# Reshaping a nanobody against a PARCEL domain protein

The target is a PARCEL domain-containing protein from Mycoplasmatota.

Target sequence: MFETWVIIQDQIYNVDQTECLQIGYFLDKKANKVQIIEFLPTTKKVPNVLPKEITSLSFAFQGNKNEFIDGIQYWDTSNITDMNHMFYWCFDFNQDISMWNTSNVTNMQSMFSWTSSFNQDISKWDVSNVLNMKNMFYTADKFNQDLSNWNVLKVKREFQNIGFVNPNWKSEHQPKFNKVIS

Starting nanobody: QVQLVETGGGLVQPGGSLRLSCTASGFTFSRSVMRWVRQAPGKGLEWLSGILMDGKTVTYADSVKGRFTISRDNAKNTLYLQMNSLQPDDTAVYFCAAAEFELIGRRYVQISGFYWGQGTQVTVSS

Backbone model:
């Protein structure tokens, strides 16, 4: 069976598979997007520079075993449109990524699904272009930040269910999909 | 049919200990993430602890960390919760819950919603 995607740059790791030395990415012909090659679950360090060609970080760190992934704090995410499942299944992950530019992101589906430790203050993210937040916080066991000021007007009705969230996350601190206009 | 059956609840004095068991059938226990959840009278659900299929990666809520220990025996399809230093605030119905996963390619994919047990009552009298 022929692949529907074309490798543009190979991913390269150090010997023990804890450090990505070169970010890999491919053209997804079906989605017409340049997508990052998923990092190994053991990755604790990545290059500080995110290739400008990449527009999708879909599944980038799924299953990652580390609390911190050194290098992602320096990434310029301004060209990224898709972050769906980026930290899916990341049980220990709890790194400050509040500095990321999310203004062009349209898809955050399941981004923090099954993150048992994540509780960083992302309330200042610009989510005004996001269309899909389905399951974004499904089983995000510790997450309880105040997201009530997020502009979620563009999130489509069918994608507003953010999941089976932390029971201790007060409803008044959750995103306000039904508030005012829209 | 899926079943999760909790046992080991009961009445205990403050400072005492209990060990809860949850026996599972009707799904592949060894490919599931297991959890303990409790509900105190008139309160919402509280997630207490979780354990991955490897039996080694565990999480705890701050309210129980250091006092409760989660473990699993995949050969016996049984999840455990050792509860020490119990206090009146621990009085609740304790549920086990499970979600099945499958490895498809390099991804862990959740293939079920949560299965729930019927719960077991723990009462700490003071």
């Amino acid at each position: 069976m022929f692949e529907t995607w074309v490798i543009i740059q190979d991913q390269i790791y150090n010997v023990d598979q804890t450090e990505c030395l070169q970010i890999g990415y491919f053209l997804d012909k079906k989605a017409n997007k340049v997508q990052i090659i998923e990092f190994l679950p053991t990755t604790k360090k990545v290059p500080n520079v995110l290739p400008k060609e990449i527009t999708s970080l879909s599944f980038a760190f799924q299953g990652n075993k580390n609390e911190f992934i050194d290098g992602i704090q320096y990434w310029d995410t301004s060209n990224i449109t898709d972050m769906n499942h980026m930290f899916y299944w990341c049980f220990d992950f709890n790194q400050d990524i509040s500095m990321w530019n999310t203004s062009n992101v349209t898809n955050m589906q399941s981004m923090f699904s099954w993150t048992s430790s994540f509780n960083q203050d992302i309330s200042k993210w610009d989510v005004s272009n996001v269309l899909n937040m389905k399951n974004m916080f499904y089983t995000a066991d510790k997450f309880n930040q105040d997201l009530s000021n997020w502009n979620v007007l563009k999130v489509k009705r069918e994608f507003q269910n953010i999941g089976f969230v932390n029971p201790n996350w007060k409803s008044e601190h959750q995103p306000k999909f039904n508030k005012v206009i829209s | 049919q899926v079943q999760l059956v909790e046992t080991g609840g009961g009445l205990v004095q403050p400072g005492g200990s209990l060990r809860l068991s949850c026996t599972a059938s009707g799904f592949t226990f060894s490919r599931s993430v297991m959890r303990w959840v409790r509900q105190a009278p008139g309160k919402g659900l509280e997630w207490l602890s979780g354990i991955l299929m490897d039996g080694k990666t565990v999480t705890y809520a701050d309210s129980v960390k250091g006092r409760f220990t989660i473990s699993r025996d995949n050969a016996k399809n049984t999840l455990y919760l050792q509860m020490n230093s119990l206090q009146p605030d621990d009085t609740a119905v304790y549920f086990c819950a499970a979600a099945e996963f499958e490895l498809i390619g390099r991804r862990y994919v959740q293939i079920s919603g949560f299965y729930w047990g019927q719960g077991t009552q723990v009462t700490v009298s003071s």

The site is a patch of target loops rich in aromatic residues, including W89, F91, W114, Y138 and F164, with acidic E38 and D141 alongside. Numbering is sequential along each chain, not by an antibody scheme, and every swap is in the binder. All structures and outcomes here come from computation, not measurement.

## CDR2 and CDR1

Computed for K to R at position 56 with V to Y at position 58: much tighter binding. Neither original CDR2 residue holds a steady contact. The tyrosine reaches target F91 and S116, while binder T59 leaves S116, and R56 sits near the like-charged target K65. Aromatic packing plausibly helps, though neither swap is tested alone. Both are carried forward in the running best.

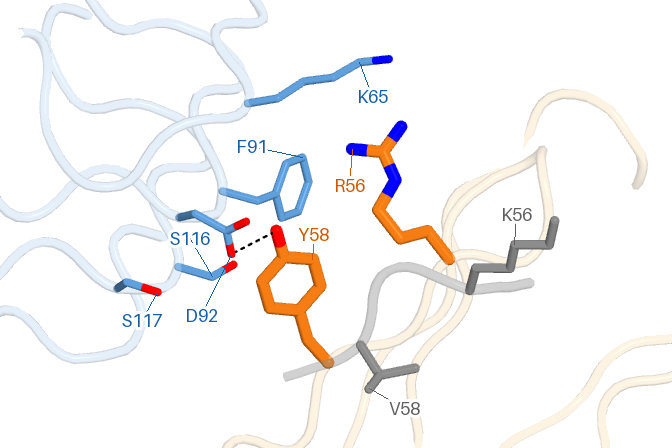
K to R at position 56 and V to Y at position 58, with old side chains gray, new ones orange, and target K65, F91, D92 and S116 blue. The close-ups each come from a single predicted structure, whose polar contacts are dashed; a bond that most other predictions lack is treated as absent in the text.

With R to Y at position 35 and Y to N at position 58, the nanobody is predicted to bind far more weakly than the running best. The swaps remove CDR1's arginine, which pairs with target D141 and touches T139, and the ring against target F91. No reliable pose emerges to show which loss matters.

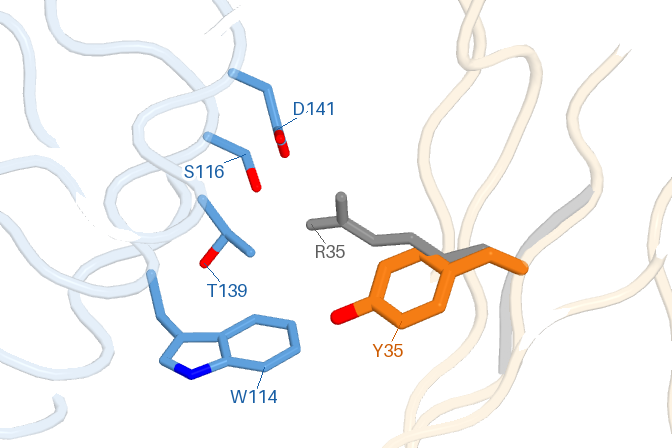
R to Y at position 35, overlaid on the earlier pose, near target T139 and D141.

## CDR3 and CDR2 along the aromatic patch

I to V at position 104 with V to I at position 109 is worth a look, because it hardly moves predicted binding. In CDR3, position 104 has no lasting contact and 109 only grazes target Y88, before and after. Such peripheral sites seem to tolerate conservative swaps. Neither is kept.

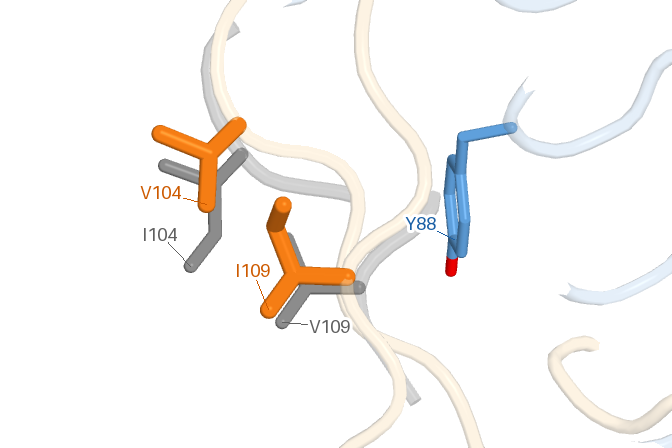
I to V at position 104 and V to I at position 109, with target Y88.

Note on L to P at position 52 with A to V at position 99: predicted binding goes down. The positions still touch target F91 and W114, respectively, but binder Y58 leaves F91 and binder Y108 loses its backbone hydrogen bond to target Y88. Proline's rigidity or valine's bulk may shift the loops, and new packing by binder T57 and T59 apparently fails to compensate.

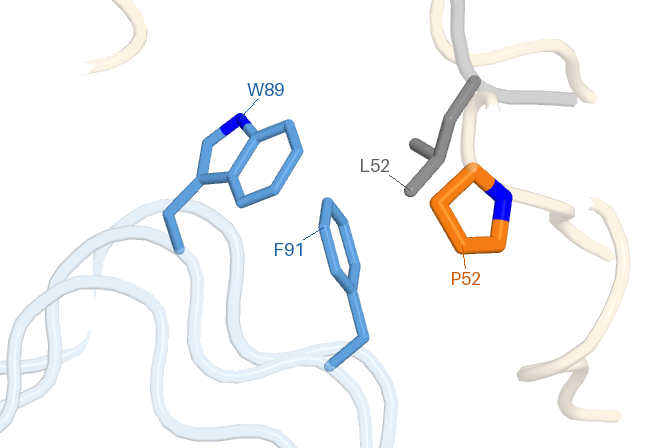
L to P at position 52, beside target W89 and F91.

Computed for M to P at position 53 with Y to P at position 108: much weaker binding. Both original residues lie against target W89, and the variant cannot be placed with confidence. Proline restricts the backbone and lacks an amide hydrogen, so it may distort either loop or disrupt the bond to target Y88.

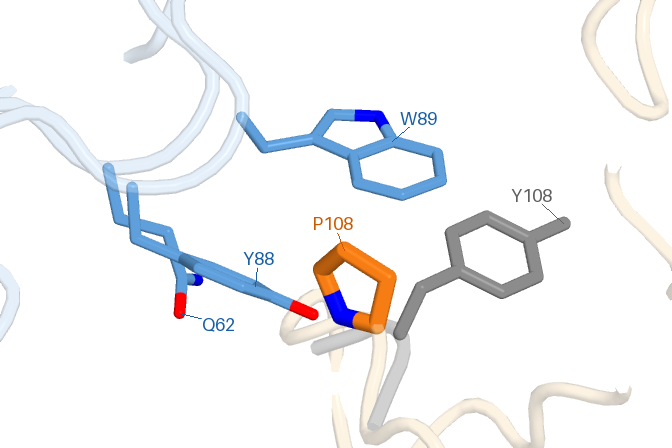
Y to P at position 108, near target Q62, Y88 and W89.

With Y to M at both positions 58 and 108, the nanobody is expected to bind more weakly than the running best. M108 preserves the contacts with target Y88 and W89, whereas M58 lets go of target F91 and S116. This suggests, without proving, that a flexible chain is a poor substitute for the ring at 58.

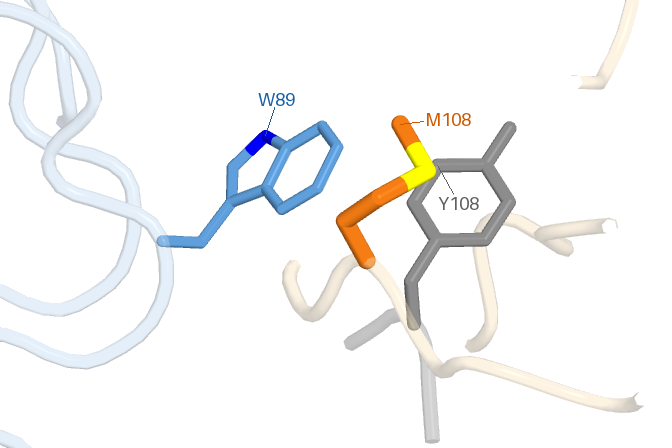
Y to M at position 108, against target W89.

## Around target E38

L to W at position 52 with R to K at position 107 deserves a look, because it greatly impairs predicted binding. In the running best, L52 touches target F91, while R107 forms a salt bridge with target E38 and rests on F59 and Q62. The variant has no dependable pose. Tryptophan may crowd CDR2, and lysine keeps the charge but lacks arginine's flat packing surface.

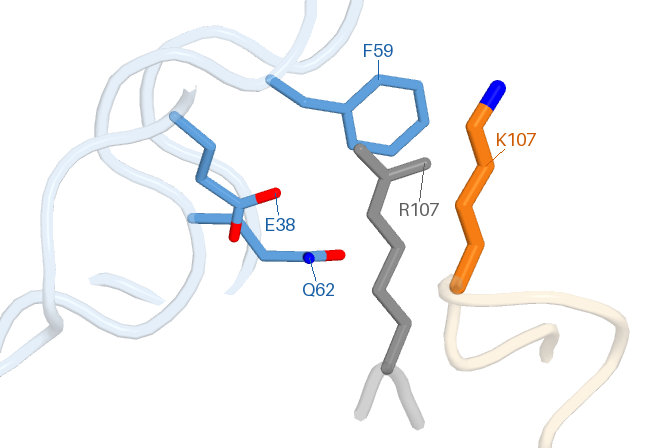
R to K at position 107, with target E38, F59 and Q62.

Note on F to L at position 101 with R to H at position 107: predicted binding drops sharply, and the pose is uncertain. Leucine removes a ring that meets target W89 and W114. Histidine, short and mostly neutral, is unlikely to sustain the salt bridge to target E38. Either could be responsible.

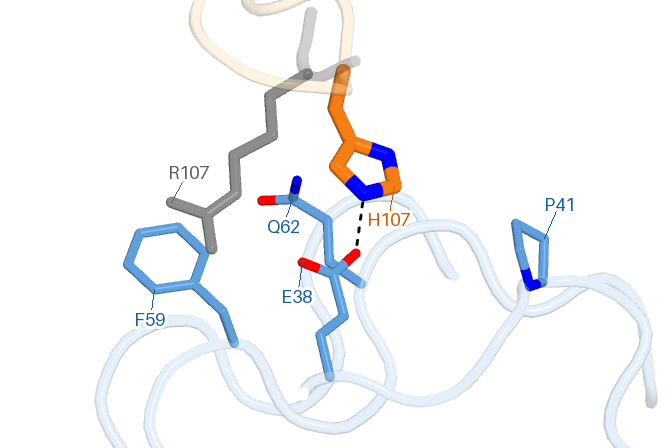
R to H at position 107, with target E38, P41, F59 and Q62.

Computed for R to W at position 107 with Y to R at position 108: much weaker binding. In an altered pose, R108 takes over target E38, F59 and Q62, while W107 touches F59 and makes a backbone hydrogen bond to target Q35. Position 108 gives up target Y88 and W89, so a relocated salt bridge seems insufficient.

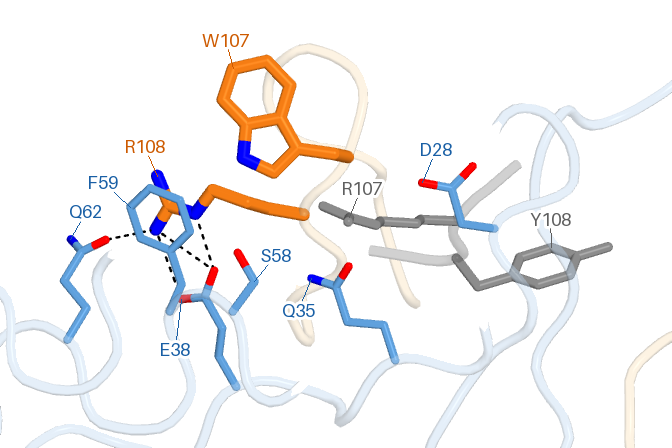
R to W at position 107 and Y to R at position 108, with the old binder overlaid on the new pose, near target Q35, E38, F59 and Q62.

## Facing target F91, W114 and Y138

With Y to S at position 58 and Q to R at position 110, the nanobody is predicted to bind far more weakly than the running best. No convincing pose is found. Binder Q110 packs against and hydrogen bonds to target W114 and Y138, where a longer, charged arginine may not fit. Serine also forfeits the ring against target F91.

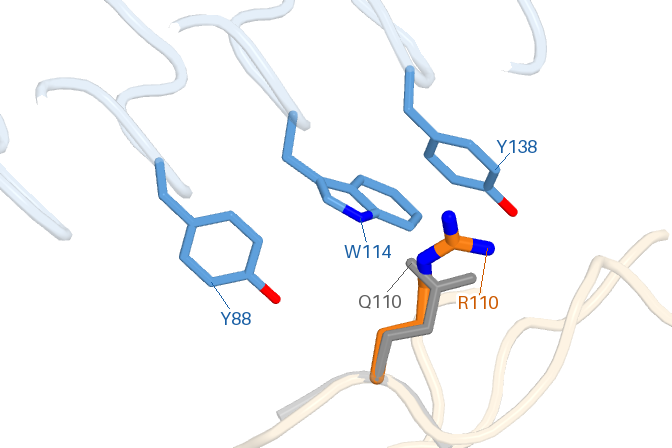
Q to R at position 110, overlaid on the earlier pose, near target Y88, W114 and Y138.

R to K at position 31 with Y to P at position 58 merits attention, because it severely impairs modelled binding. Neither residue at 31 holds the target steadily, while P58 loses target F91 and S116. Proline is the likelier cause, and added contacts from binder V33, L45 and T59 bring no rescue.

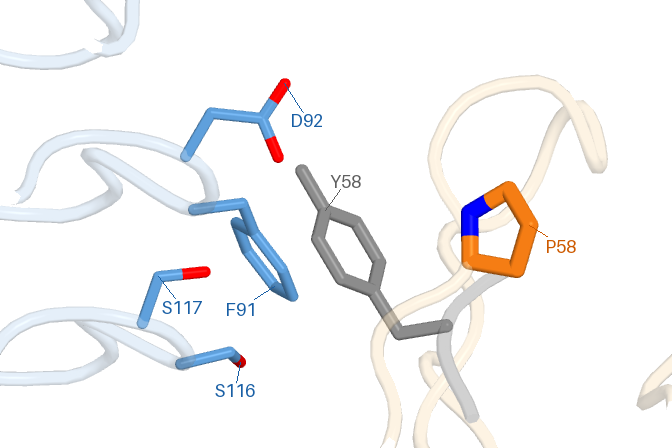
Y to P at position 58, near target F91 and S116.

Note on T to V at position 57 with F to I at position 114: predicted binding goes up. Position 57 has no steady contact either way. In CDR3, binder F114 touches target W114, Y138, T139 and F164; isoleucine keeps only F164, while framework L45 gains target P167. The smaller side chain may let the framework settle closer, but the contacts do not clearly explain the gain. Both swaps join the running best.

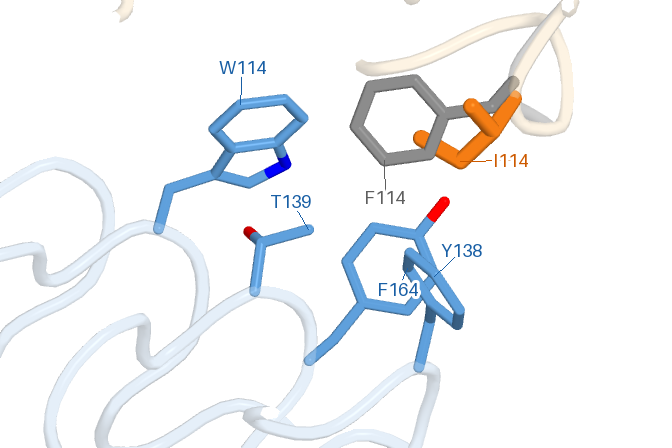
F to I at position 114, among target W114, Y138, T139 and F164.

## Around target D141 and W89

Computed for R to H at position 35 with T to Y at position 59: much weaker binding, with no trustworthy pose. Binder R35 pairs with target D141, while binder T59 only brushes target S116 and K142. Histidine may suit its surroundings poorly, or the bulky tyrosine may lack room.

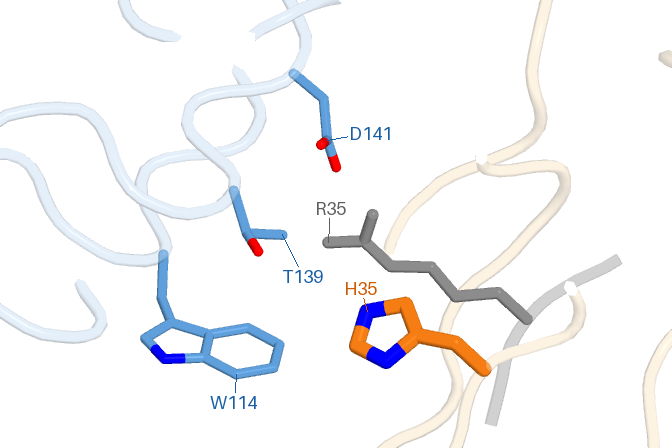
R to H at position 35, with target W114, T139 and D141.

With Y to K at position 58 and Y to H at position 108, the nanobody is expected to bind far more weakly than the running best. H108 keeps the old contacts and adds a hydrogen bond to target W89. K58 loses target F91 and S116, and a salt bridge that binder R56 makes with target D92 in the running best disappears. The damage probably lies in CDR2.

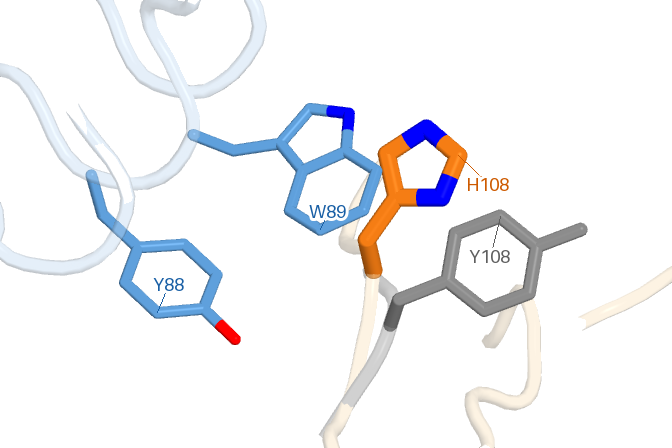
Y to H at position 108, beside target Y88 and W89.

R to F at position 35 with V to I at position 109 is worth a look, because it leaves predicted binding about the same. F35 loses the salt bridge to target D141 and only skims W114, while I109 still grazes target Y88. New hydrogen bonds from the binder's Y58 backbone to target S116 and from binder T59 to target K142 may compensate. The bridge thus appears dispensable, though the running best is unchanged.

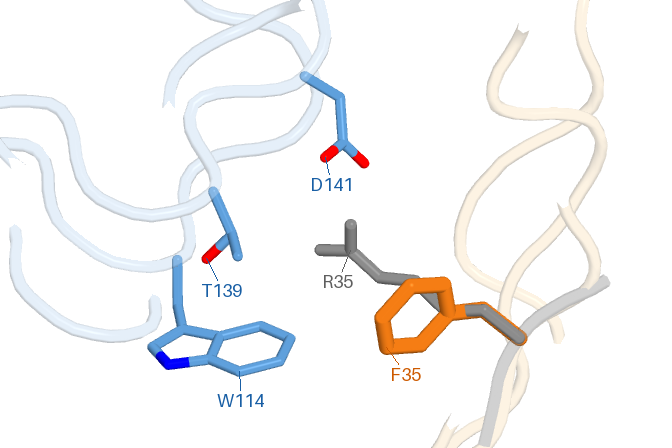
R to F at position 35, with target W114, T139 and D141.

## CDR3 beside target Y138

Note on Q to M at position 110 with S to T at position 112: predicted binding goes down. Methionine still lies against target W114 and Y138 but loses glutamine's hydrogen bonds to them. Position 112 has no stable contact in either form, so the missing amide is the likelier explanation.

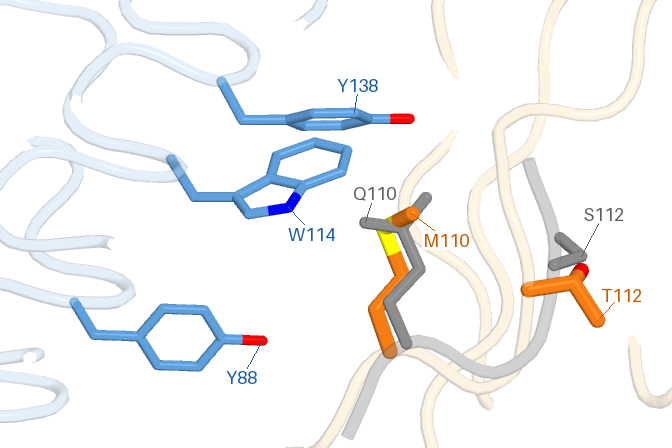
Q to M at position 110 and S to T at position 112, near target Y88, W114 and Y138.

Computed for Y to M at position 58 with G to A at position 113: much weaker binding, and an unresolved pose. Methionine again removes the ring from target F91. Binder G113 lightly touches target Y138, and alanine might crowd that spot or restrict the loop.

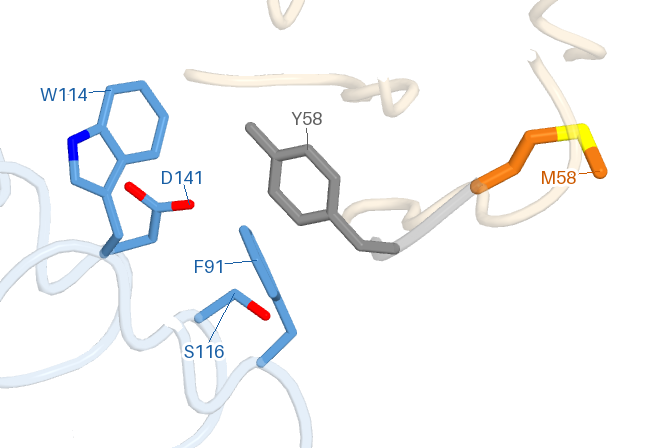
Y to M at position 58, overlaid on the earlier pose, near target F91 and S116.

With Q to I at position 110 and S to V at position 112, the nanobody is predicted to bind far more weakly than the running best. Its placement is uncertain. Isoleucine's side chain cannot hydrogen bond to target W114 or Y138, and two beta-branched residues may also strain CDR3.

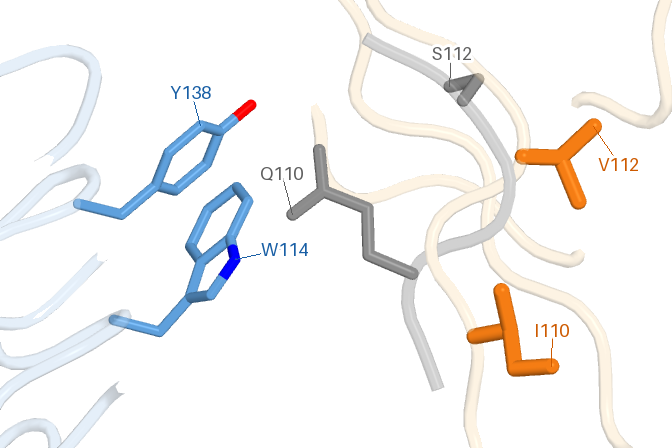
Q to I at position 110 and S to V at position 112, overlaid on the earlier pose, near target W114 and Y138.

## The whole interface

The overall best carries K to R at position 56, T to V at position 57, V to Y at position 58 and F to I at position 114. It has a confidently modelled interface and is predicted to bind much more tightly than the start.

Final nanobody: QVQLVETGGGLVQPGGSLRLSCTASGFTFSRSVMRWVRQAPGKGLEWLSGILMDGRVYTYADSVKGRFTISRDNAKNTLYLQMNSLQPDDTAVYFCAAAEFELIGRRYVQISGIYWGQGTQVTVSS

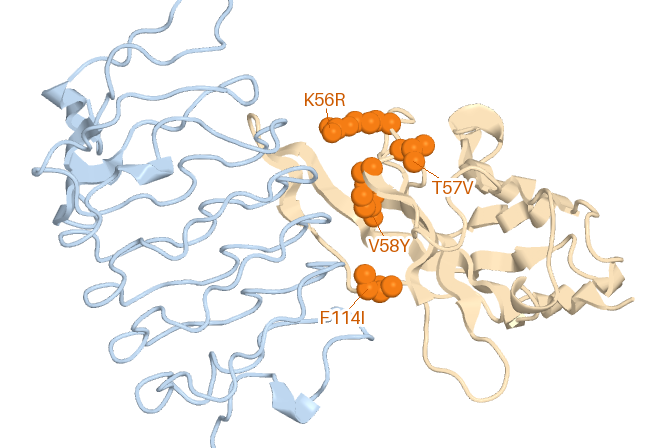
The final complex, with the target pale blue, the binder pale orange and the changed side chains as orange spheres.

The predictions favor a binder that covers the target's aromatic loops and adds well-placed polar contacts. They prefer tyrosine at 58 against target F91 and S116, arginine at 107 against target E38 and F59, and glutamine at 110 bonding to target W114 and Y138. Every variant replacing one of these fares worse, though always with a second swap present. Binder V33, L52, M53, F101 and Y108 supply hydrophobic packing, which framework L45 and W47 extend to target P167.

Isoleucine serves at binder position 114, and position 35 can accept phenylalanine in place of its charge. The predictions argue against prolines at contacting CDR2 and CDR3 positions, removing the ring at 58, moving the arginine from 107, or trading the amide at 110 for a purely hydrophobic side chain.